The surface this binder covers, on an acyl-CoA thioesterase from Burkholderiales, has three main parts: the exposed edge of a β-sheet, a helix beside it, and a loop leading into that helix. The binder is an 83-residue miniprotein. Nothing here has been measured in a lab: the structures are predicted, and each outcome is a computed judgment of the interface.

Target sequence: MRLDIPEHKILVHELSMPIMWGDMDALGHVNNTVYFKYMEQARVTWIEAISGSVDGRDEGPVIANAFFNFYRPLVFPGDLVVKLYVADPGRTSIDTFVTIERSDEPGSPYAAGGATLVWVSSAEGRPVPLPEPIRALKGTPALPASDAPPALPGK

Starting binder: DDFDELLDKIRQISFQIIYDEKTNKWDVEVDMVYDKDGELLPVQVKMSLDADDYKNFNEILNDALRKAIEAVEKGDGEEELVI

Structure prediction before any mutation:
Amino acid sequence: MRLDIPEHKILVHELSMPIMWGDMDALGHVNNTVYFKYMEQARVTWIEAISGSVDGRDEGPVIANAFFNFYRPLVFPGDLVVKLYVADPGRTSIDTFVTIERSDEPGSPYAAGGATLVWVSSAEGRPVPLPEPIRALKGTPALPASDAPPALPGK
Amino acid sequence: DDFDELLDKIRQISFQIIYDEKTNKWDVEVDMVYDKDGELLPVQVKMSLDADDYKNFNEILNDALRKAIEAVEKGDGEEELVI
């Protein structure tokens, strides 16, 4: 299971959202399990934007594995940005990765994580091929990692 | 409260989810790295979720981590130990 963000990756989506007061624990920090909700939200909005029919029938993504590394506590108030990356598209699976930043501190992640998604038929419980818009990513060259932040073109 | 303070000491969470067709359940293995006074301790939790429980995964995960940390702290005699 991968527990780090790869050097070769493609930025596919950004989601900005307010940091919600309800996400704070008693110490005034975002609860660590809530970061997985931020990653899920970015993933869902990305898939809806490119597929238009991700929830049309009985096929959809499930998480095979996920992780987060927590670098600095995220605190209310403010806005966060989830940057969503993809790597290694397979026939039925794809690796996704995220960084969590504050919008007023770009390039300085508070947390980073990822998830492996597998498309499955809910009726059969078996893996199915990735949707066409995601399969098309196989031909997109990844930018090499460097010490400088990557300047990936948005879609 | 005291438990939120303990959750804040988690440095890494990872999990794997495997669907078991024979039981129609999701088997989940959760691993975390817990910082106990500068010592990084691996902690593992295993769960089985009904298909209907998957939509509440974050709540179930949070409760499981809470219980796992409480057990580790209680097993240390409810005091910090140098190991």

At the start, the binder's first strand extends the target's sheet. Binder residues Arg11, Ile13, Phe15 and Ile17 form backbone hydrogen bonds with target residues Phe70, Phe68, Ala66 and Ala64, respectively. The binder's first helix meets the target loop around Asp25 to His29, and its second helix lies against the target helix bearing Thr33, Phe36 and Lys37. Each variant mutates the running best, initially this design, and is compared with it.

The first variant combines E5R, D8E and I17A, and computed binding goes down. Arg5 rests against target Leu27 as glutamate did. Glu8 keeps the hydrogen bond to target His29 and touches more of the loop, but still holds a negative charge near target Asp25. Ala17 preserves the strand pairing with a much smaller side chain. Any of the three could be responsible, and none is kept.

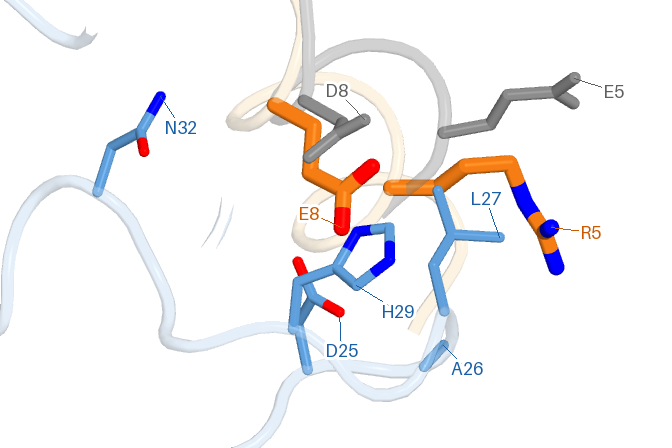
D8E and E5R beside target Asp25, Leu27 and His29, with old side chains in gray, new ones in orange and target residues in blue. Throughout, dashed lines are the polar contacts of just the one model drawn; some don't hold up in repeat predictions, and the text doesn't count them.

L61F, on its own, is predicted to impair binding. In the binder's second helix, Leu61 lies against target Thr33 and Phe36, and phenylalanine reaches Phe68 as well. However, the pose shifts, and binder Arg11 loses its backbone pairing with target Phe70. The ring probably needs more room than this site offers, so leucine stays.

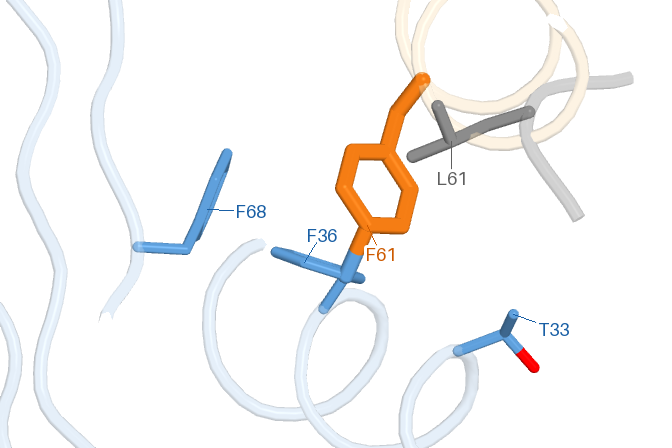
L61F with target Thr33, Phe36 and Phe68.

With D4F and I10V, computed binding is essentially unchanged. Binder Phe4 gives up the aspartate's hydrogen bond to the backbone of target Ala26 and adds contact with Leu27, perhaps an even trade. Binder position 10 only grazes target Asn32 and Phe70 with either side chain. Neither mutation is kept.

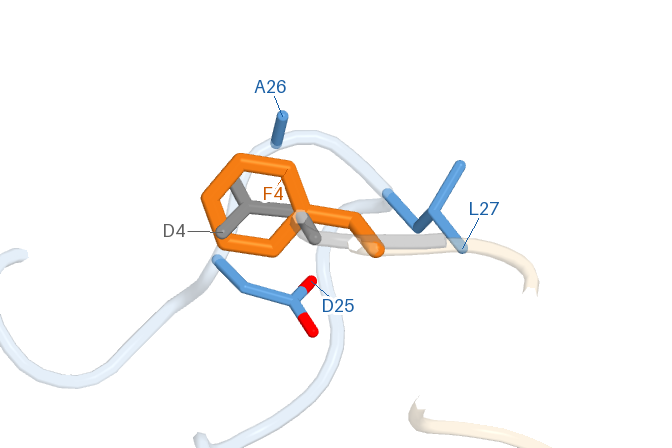
D4F with target Asp25, Ala26 and Leu27.

The pair F15L and D31K is favored by the calculation. Binder Leu15 keeps the backbone pairing with target Ala66, although the phenyl ring's contacts with that residue and Phe36 disappear. Binder Phe57 now reaches target Phe36, while position 31, on the binder's second strand, has no consistent target contact before or after. A smaller residue at 15 may let its neighbors settle, but the two mutations are not tested separately. Both enter the running best.

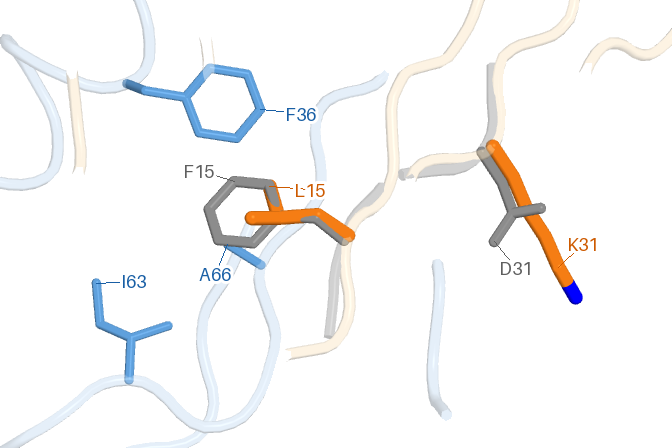
F15L and D31K, shown with target Phe36, Ile63 and Ala66.

F57Q alone is predicted to strengthen binding greatly. Phe57, in the binder's second helix, lay against target Phe36 and Ile63. Glutamine lies along Val62 and Ile63 and hydrogen-bonds to the Ile63 backbone. Nearby, binder Asn58 gains a hydrogen bond to target Glu40, and binder Leu65 meets Phe36. A sheet edge exposes backbone groups that an amide can satisfy and a phenyl ring cannot, which plausibly explains the gain. Gln57 is carried forward.

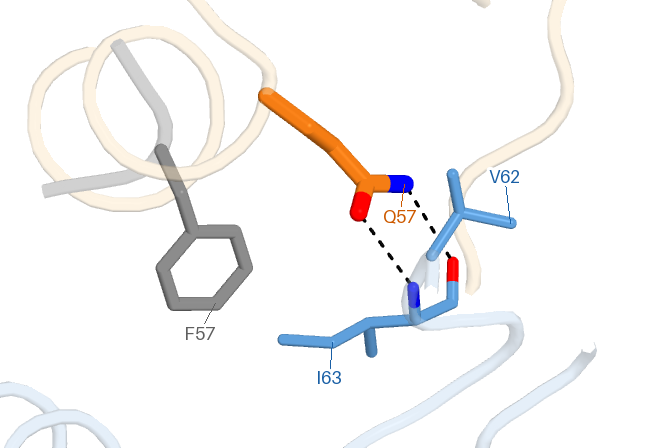
F57Q with target Val62 and Ile63, the old binder laid onto the new pose.

Next come D4E, I17L and L65I, which leave predicted binding about where it was. Binder Glu4 no longer sits close to the like charge of target Asp25, but loses the hydrogen bond to Ala26. Leu17 keeps its backbone pairing with target Ala64 while losing side-chain contact there, and Ile65 touches target Thr33 and Phe36 just as leucine does. The running best stands.

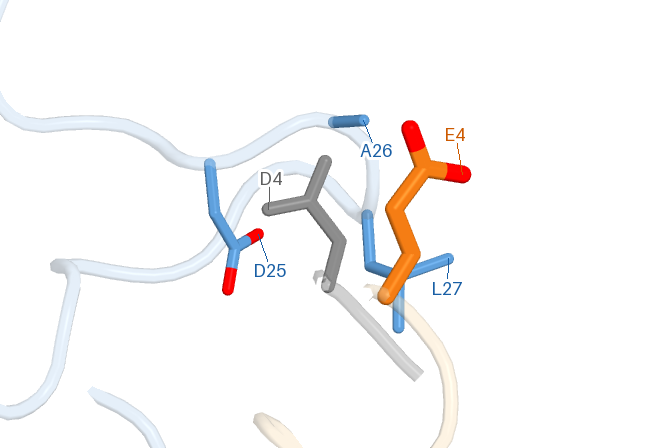
D4E with target Asp25, Ala26 and Leu27.

Computed binding falls when L7M is paired with L61F. Binder Met7 extends leucine's contact with target Asn31 to Asn32, which its backbone also hydrogen-bonds. Phe61 still touches target Phe36 and now reaches Ala66, while binder Leu15 loses its side-chain contact with Ala66. Crowding by the ring would fit the earlier L61F result, though methionine may contribute. Both are dropped.

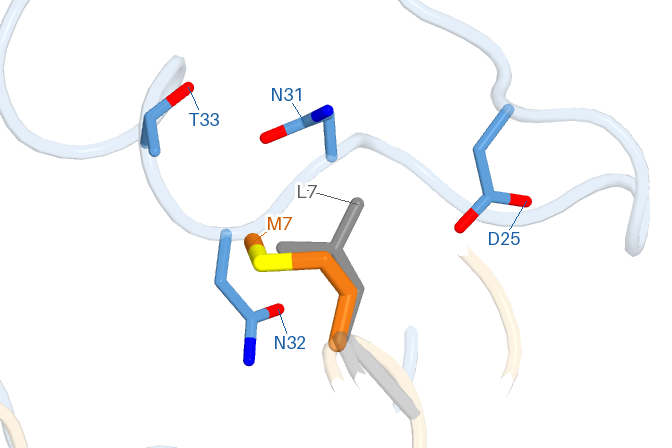
L7M with target Asp25, Asn31, Asn32 and Thr33.

L15T with L65Q is strongly disfavored by the calculation. Binder Thr15 keeps the strand pairing but loses the side-chain contact that Leu15 makes with target Ala66 in the running best. Gln65 retains target Phe36 and loses Thr33. Both mutations bring polar groups into a largely nonpolar patch, where shedding water is likely to be costly. The leucines remain.

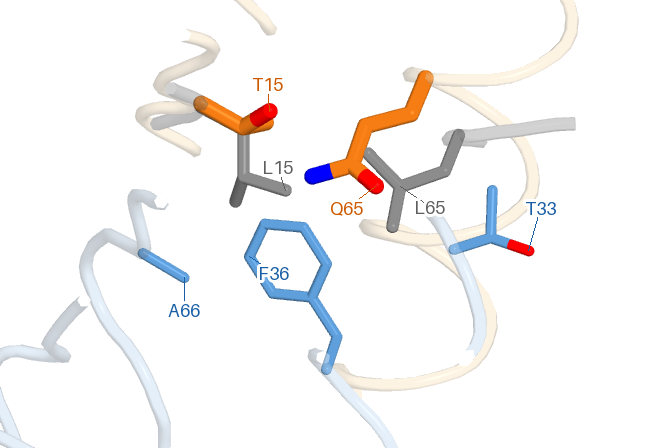
L15T and L65Q with target Thr33, Phe36 and Ala66.

R11M, Q12H and Q57G together are predicted to weaken binding. Binder Met11 pairs with target Phe70 through its backbone, as arginine did. His12 keeps the hydrogen bond to target Asn69, adds one to the Phe68 backbone and touches Phe67. Gly57, with no side chain, loses the hydrogen bond to target Ile63 and hardly reaches the sheet. That loss is the likeliest cause, given the effect of F57Q, and the variant is set aside.

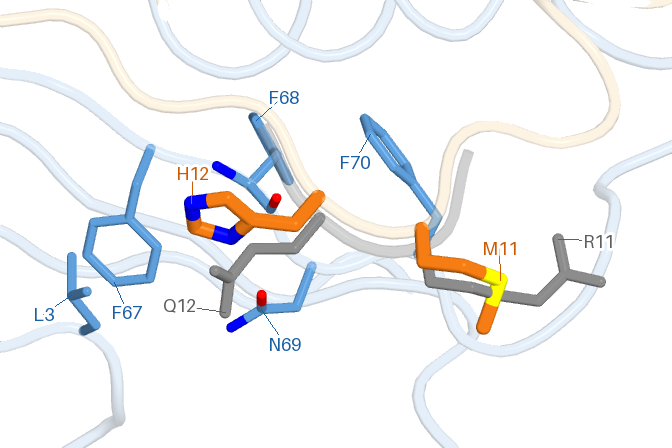
Q12H and R11M with target Phe67, Phe68, Asn69 and Phe70.

The calculation is largely indifferent to L7E with I69V. Binder Glu7 replaces leucine's contact with target Asn31 by a hydrogen bond, but brings a negative charge near target Asp25, and the two effects may cancel. Binder position 69 merely brushes target Thr33 in either form. Nothing is carried forward.

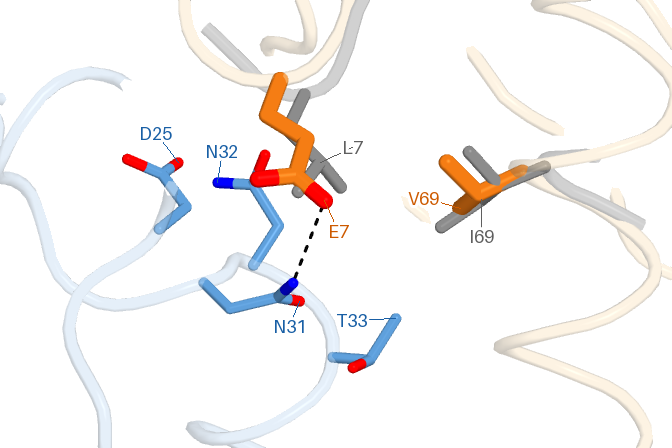
L7E and I69V with target Asp25, Asn31, Asn32 and Thr33.

Q12R also has little effect on computed binding. On the binder's first strand, arginine hydrogen-bonds to target Asn69 as glutamine does, and additionally lies against Phe67 and Asn69. The extra contact brings no evident benefit, so Gln12 stays.

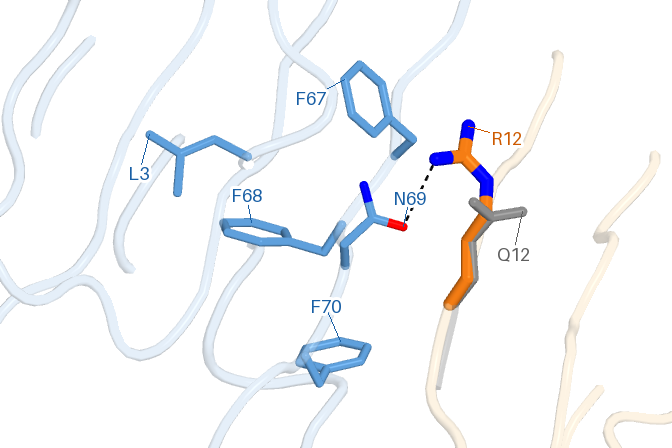
Q12R with target Phe67, Asn69 and their neighbors.

With R11L and L65W, computed binding drops sharply. Binder Leu11 preserves the backbone pairing with target Phe70. Trp65 touches target Phe36 but no longer Thr33, and binder Leu15 loses its side-chain contact with target Ala66. The indole may be too large to fit between the helices, although a cost from removing Arg11 cannot be excluded. Neither is kept.

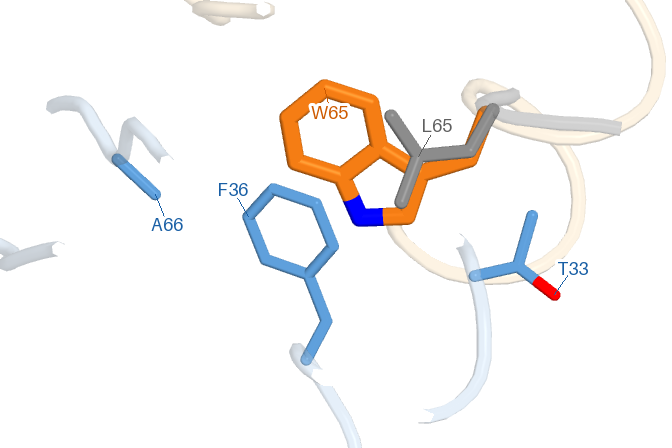
L65W with target Thr33, Phe36 and Ala66.

D8S, I17L and L65I make no appreciable difference to predicted binding. Binder Ser8 removes a negative charge near target Asp25, but forfeits the hydrogen bond to His29 and most of the contact with Leu27. As before, Leu17 keeps only its backbone pairing with target Ala64, and Ile65 reproduces leucine's contacts. The running best is unchanged.

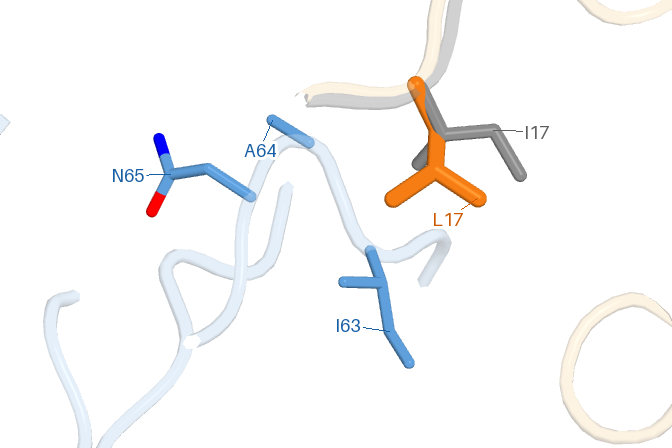
I17L with target Ile63, Ala64 and Asn65.

The combination of D8N, I17F and I60L is predicted to improve binding. Binder Asn8 keeps the aspartate's contacts with target Leu27 and His29, and replaces the like-charge encounter with Asp25 by a hydrogen bond. Phe17 covers target Ile63 as well as Ala64, and binder Trp26 now touches target Val62. Binder position 60 makes no lasting target contact with either residue. Both Asn8 and Phe17 offer reasonable explanations, but neither is isolated. All three mutations join the running best.

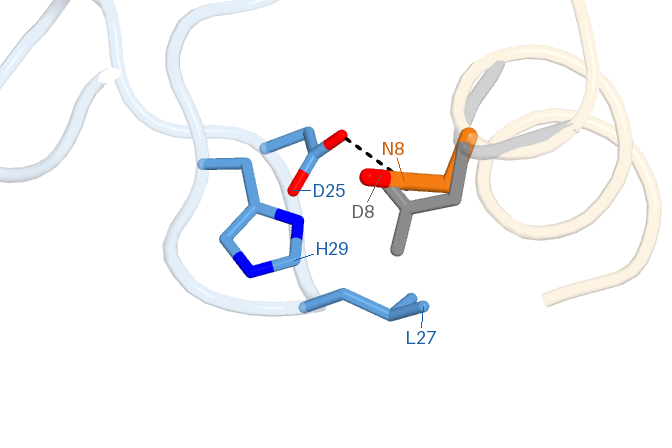
D8N with target Asp25, Leu27 and His29.

L61F and L65F together are predicted to impair binding severely. The rings touch the same target residues as the leucines did: Phe36 from position 61, and Thr33 and Phe36 from position 65. Farther away, binder Asp4 and Ile10 lose hydrogen bonds to target Ala26 and Asn32. The added bulk may disturb how the whole binder sits, and the leucines are retained.

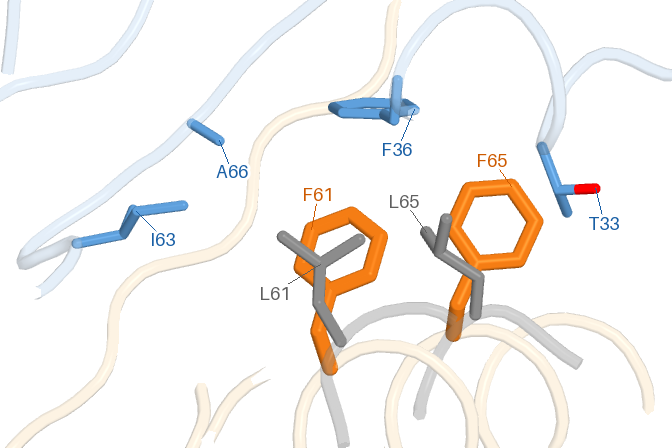
L65F and L61F with target Thr33, Phe36, Ile63 and Ala66.

For Q12E, L15P and E21M, computed binding goes far down. In the running best, binder Gln12 hydrogen-bonds to target Asn69 and to the backbone of Met1 and Arg2, and glutamate loses these bonds. Pro15 keeps leucine's contacts with target Phe36 and Ala66, but proline has no backbone NH to donate and generally suits a strand poorly. Binder Met21, in a loop, only skims target Gly125. The first two mutations are the likelier causes, and all three are discarded.

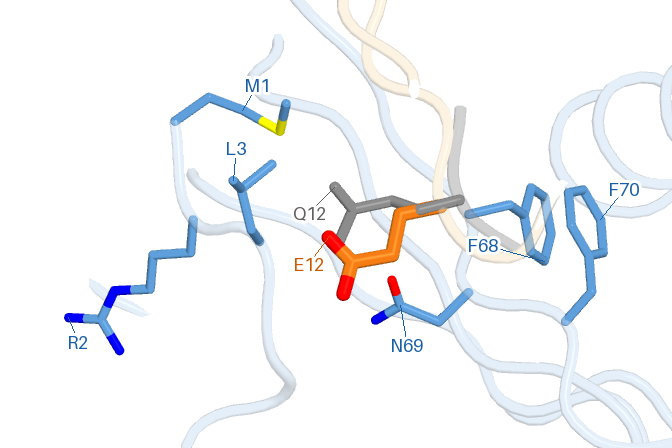
Q12E with target Met1, Arg2, Phe68 and Asn69.

L15Y by itself is heavily disfavored by the calculation. Tyrosine touches target Phe36 and Ala66 and keeps the backbone pairing, just as leucine does, so its own contacts do not explain the drop. Binder Phe17 loses side-chain contact with target Ala64, and binder Ile10 loses its hydrogen bond to target Asn32. A larger, hydroxyl-bearing ring may fit poorly here, which would agree with the earlier gain when Phe15 was replaced. Leu15 stays.

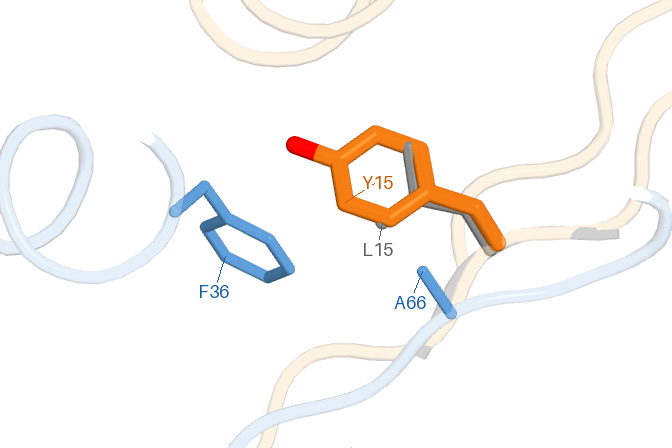
L15Y with target Phe36 and Ala66.

The best design overall carries D8N, F15L, I17F, D31K, F57Q and I60L. Its predicted binding is far better than that of the starting design, and its interface is modelled with confidence.

Final binder: DDFDELLNKIRQISLQFIYDEKTNKWDVEVKMVYDKDGELLPVQVKMSLDADDYKNQNELLNDALRKAIEAVEKGDGEEELVI

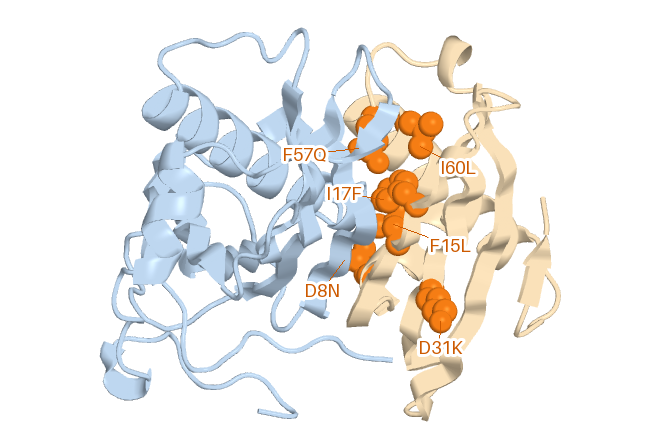
The final complex, with the target in pale blue, the binder in pale orange and side chains that differ from the start as orange spheres.

Against this target, the predictions favor a binder that pairs a strand with the sheet edge from Ala64 to Phe70, through binder positions 11, 13, 15 and 17, and covers target Phe36 with medium-sized aliphatic side chains. These are Ile13, Leu15, Leu61 and Leu65, with isoleucine also tolerated at 65. Tyrosine at 15 and phenylalanine at 61 are each disfavored alone. Threonine or proline at 15, and glutamine or aromatic residues at 65, appear only in combinations predicted to bind much more weakly, and so are best avoided.

Around that nonpolar center, the predictions favor well-placed hydrogen bonds. The clearest case is glutamine at binder position 57, reaching the backbone of target Ile63. With less certainty, they favor a neutral amide at 8 between target Asp25 and His29, phenylalanine at 17 over target Ile63 and Ala64, and a hydrogen-bond donor such as glutamine or arginine at 12 facing target Asn69. Binder positions 4, 7 and 10 appear more tolerant of substitution.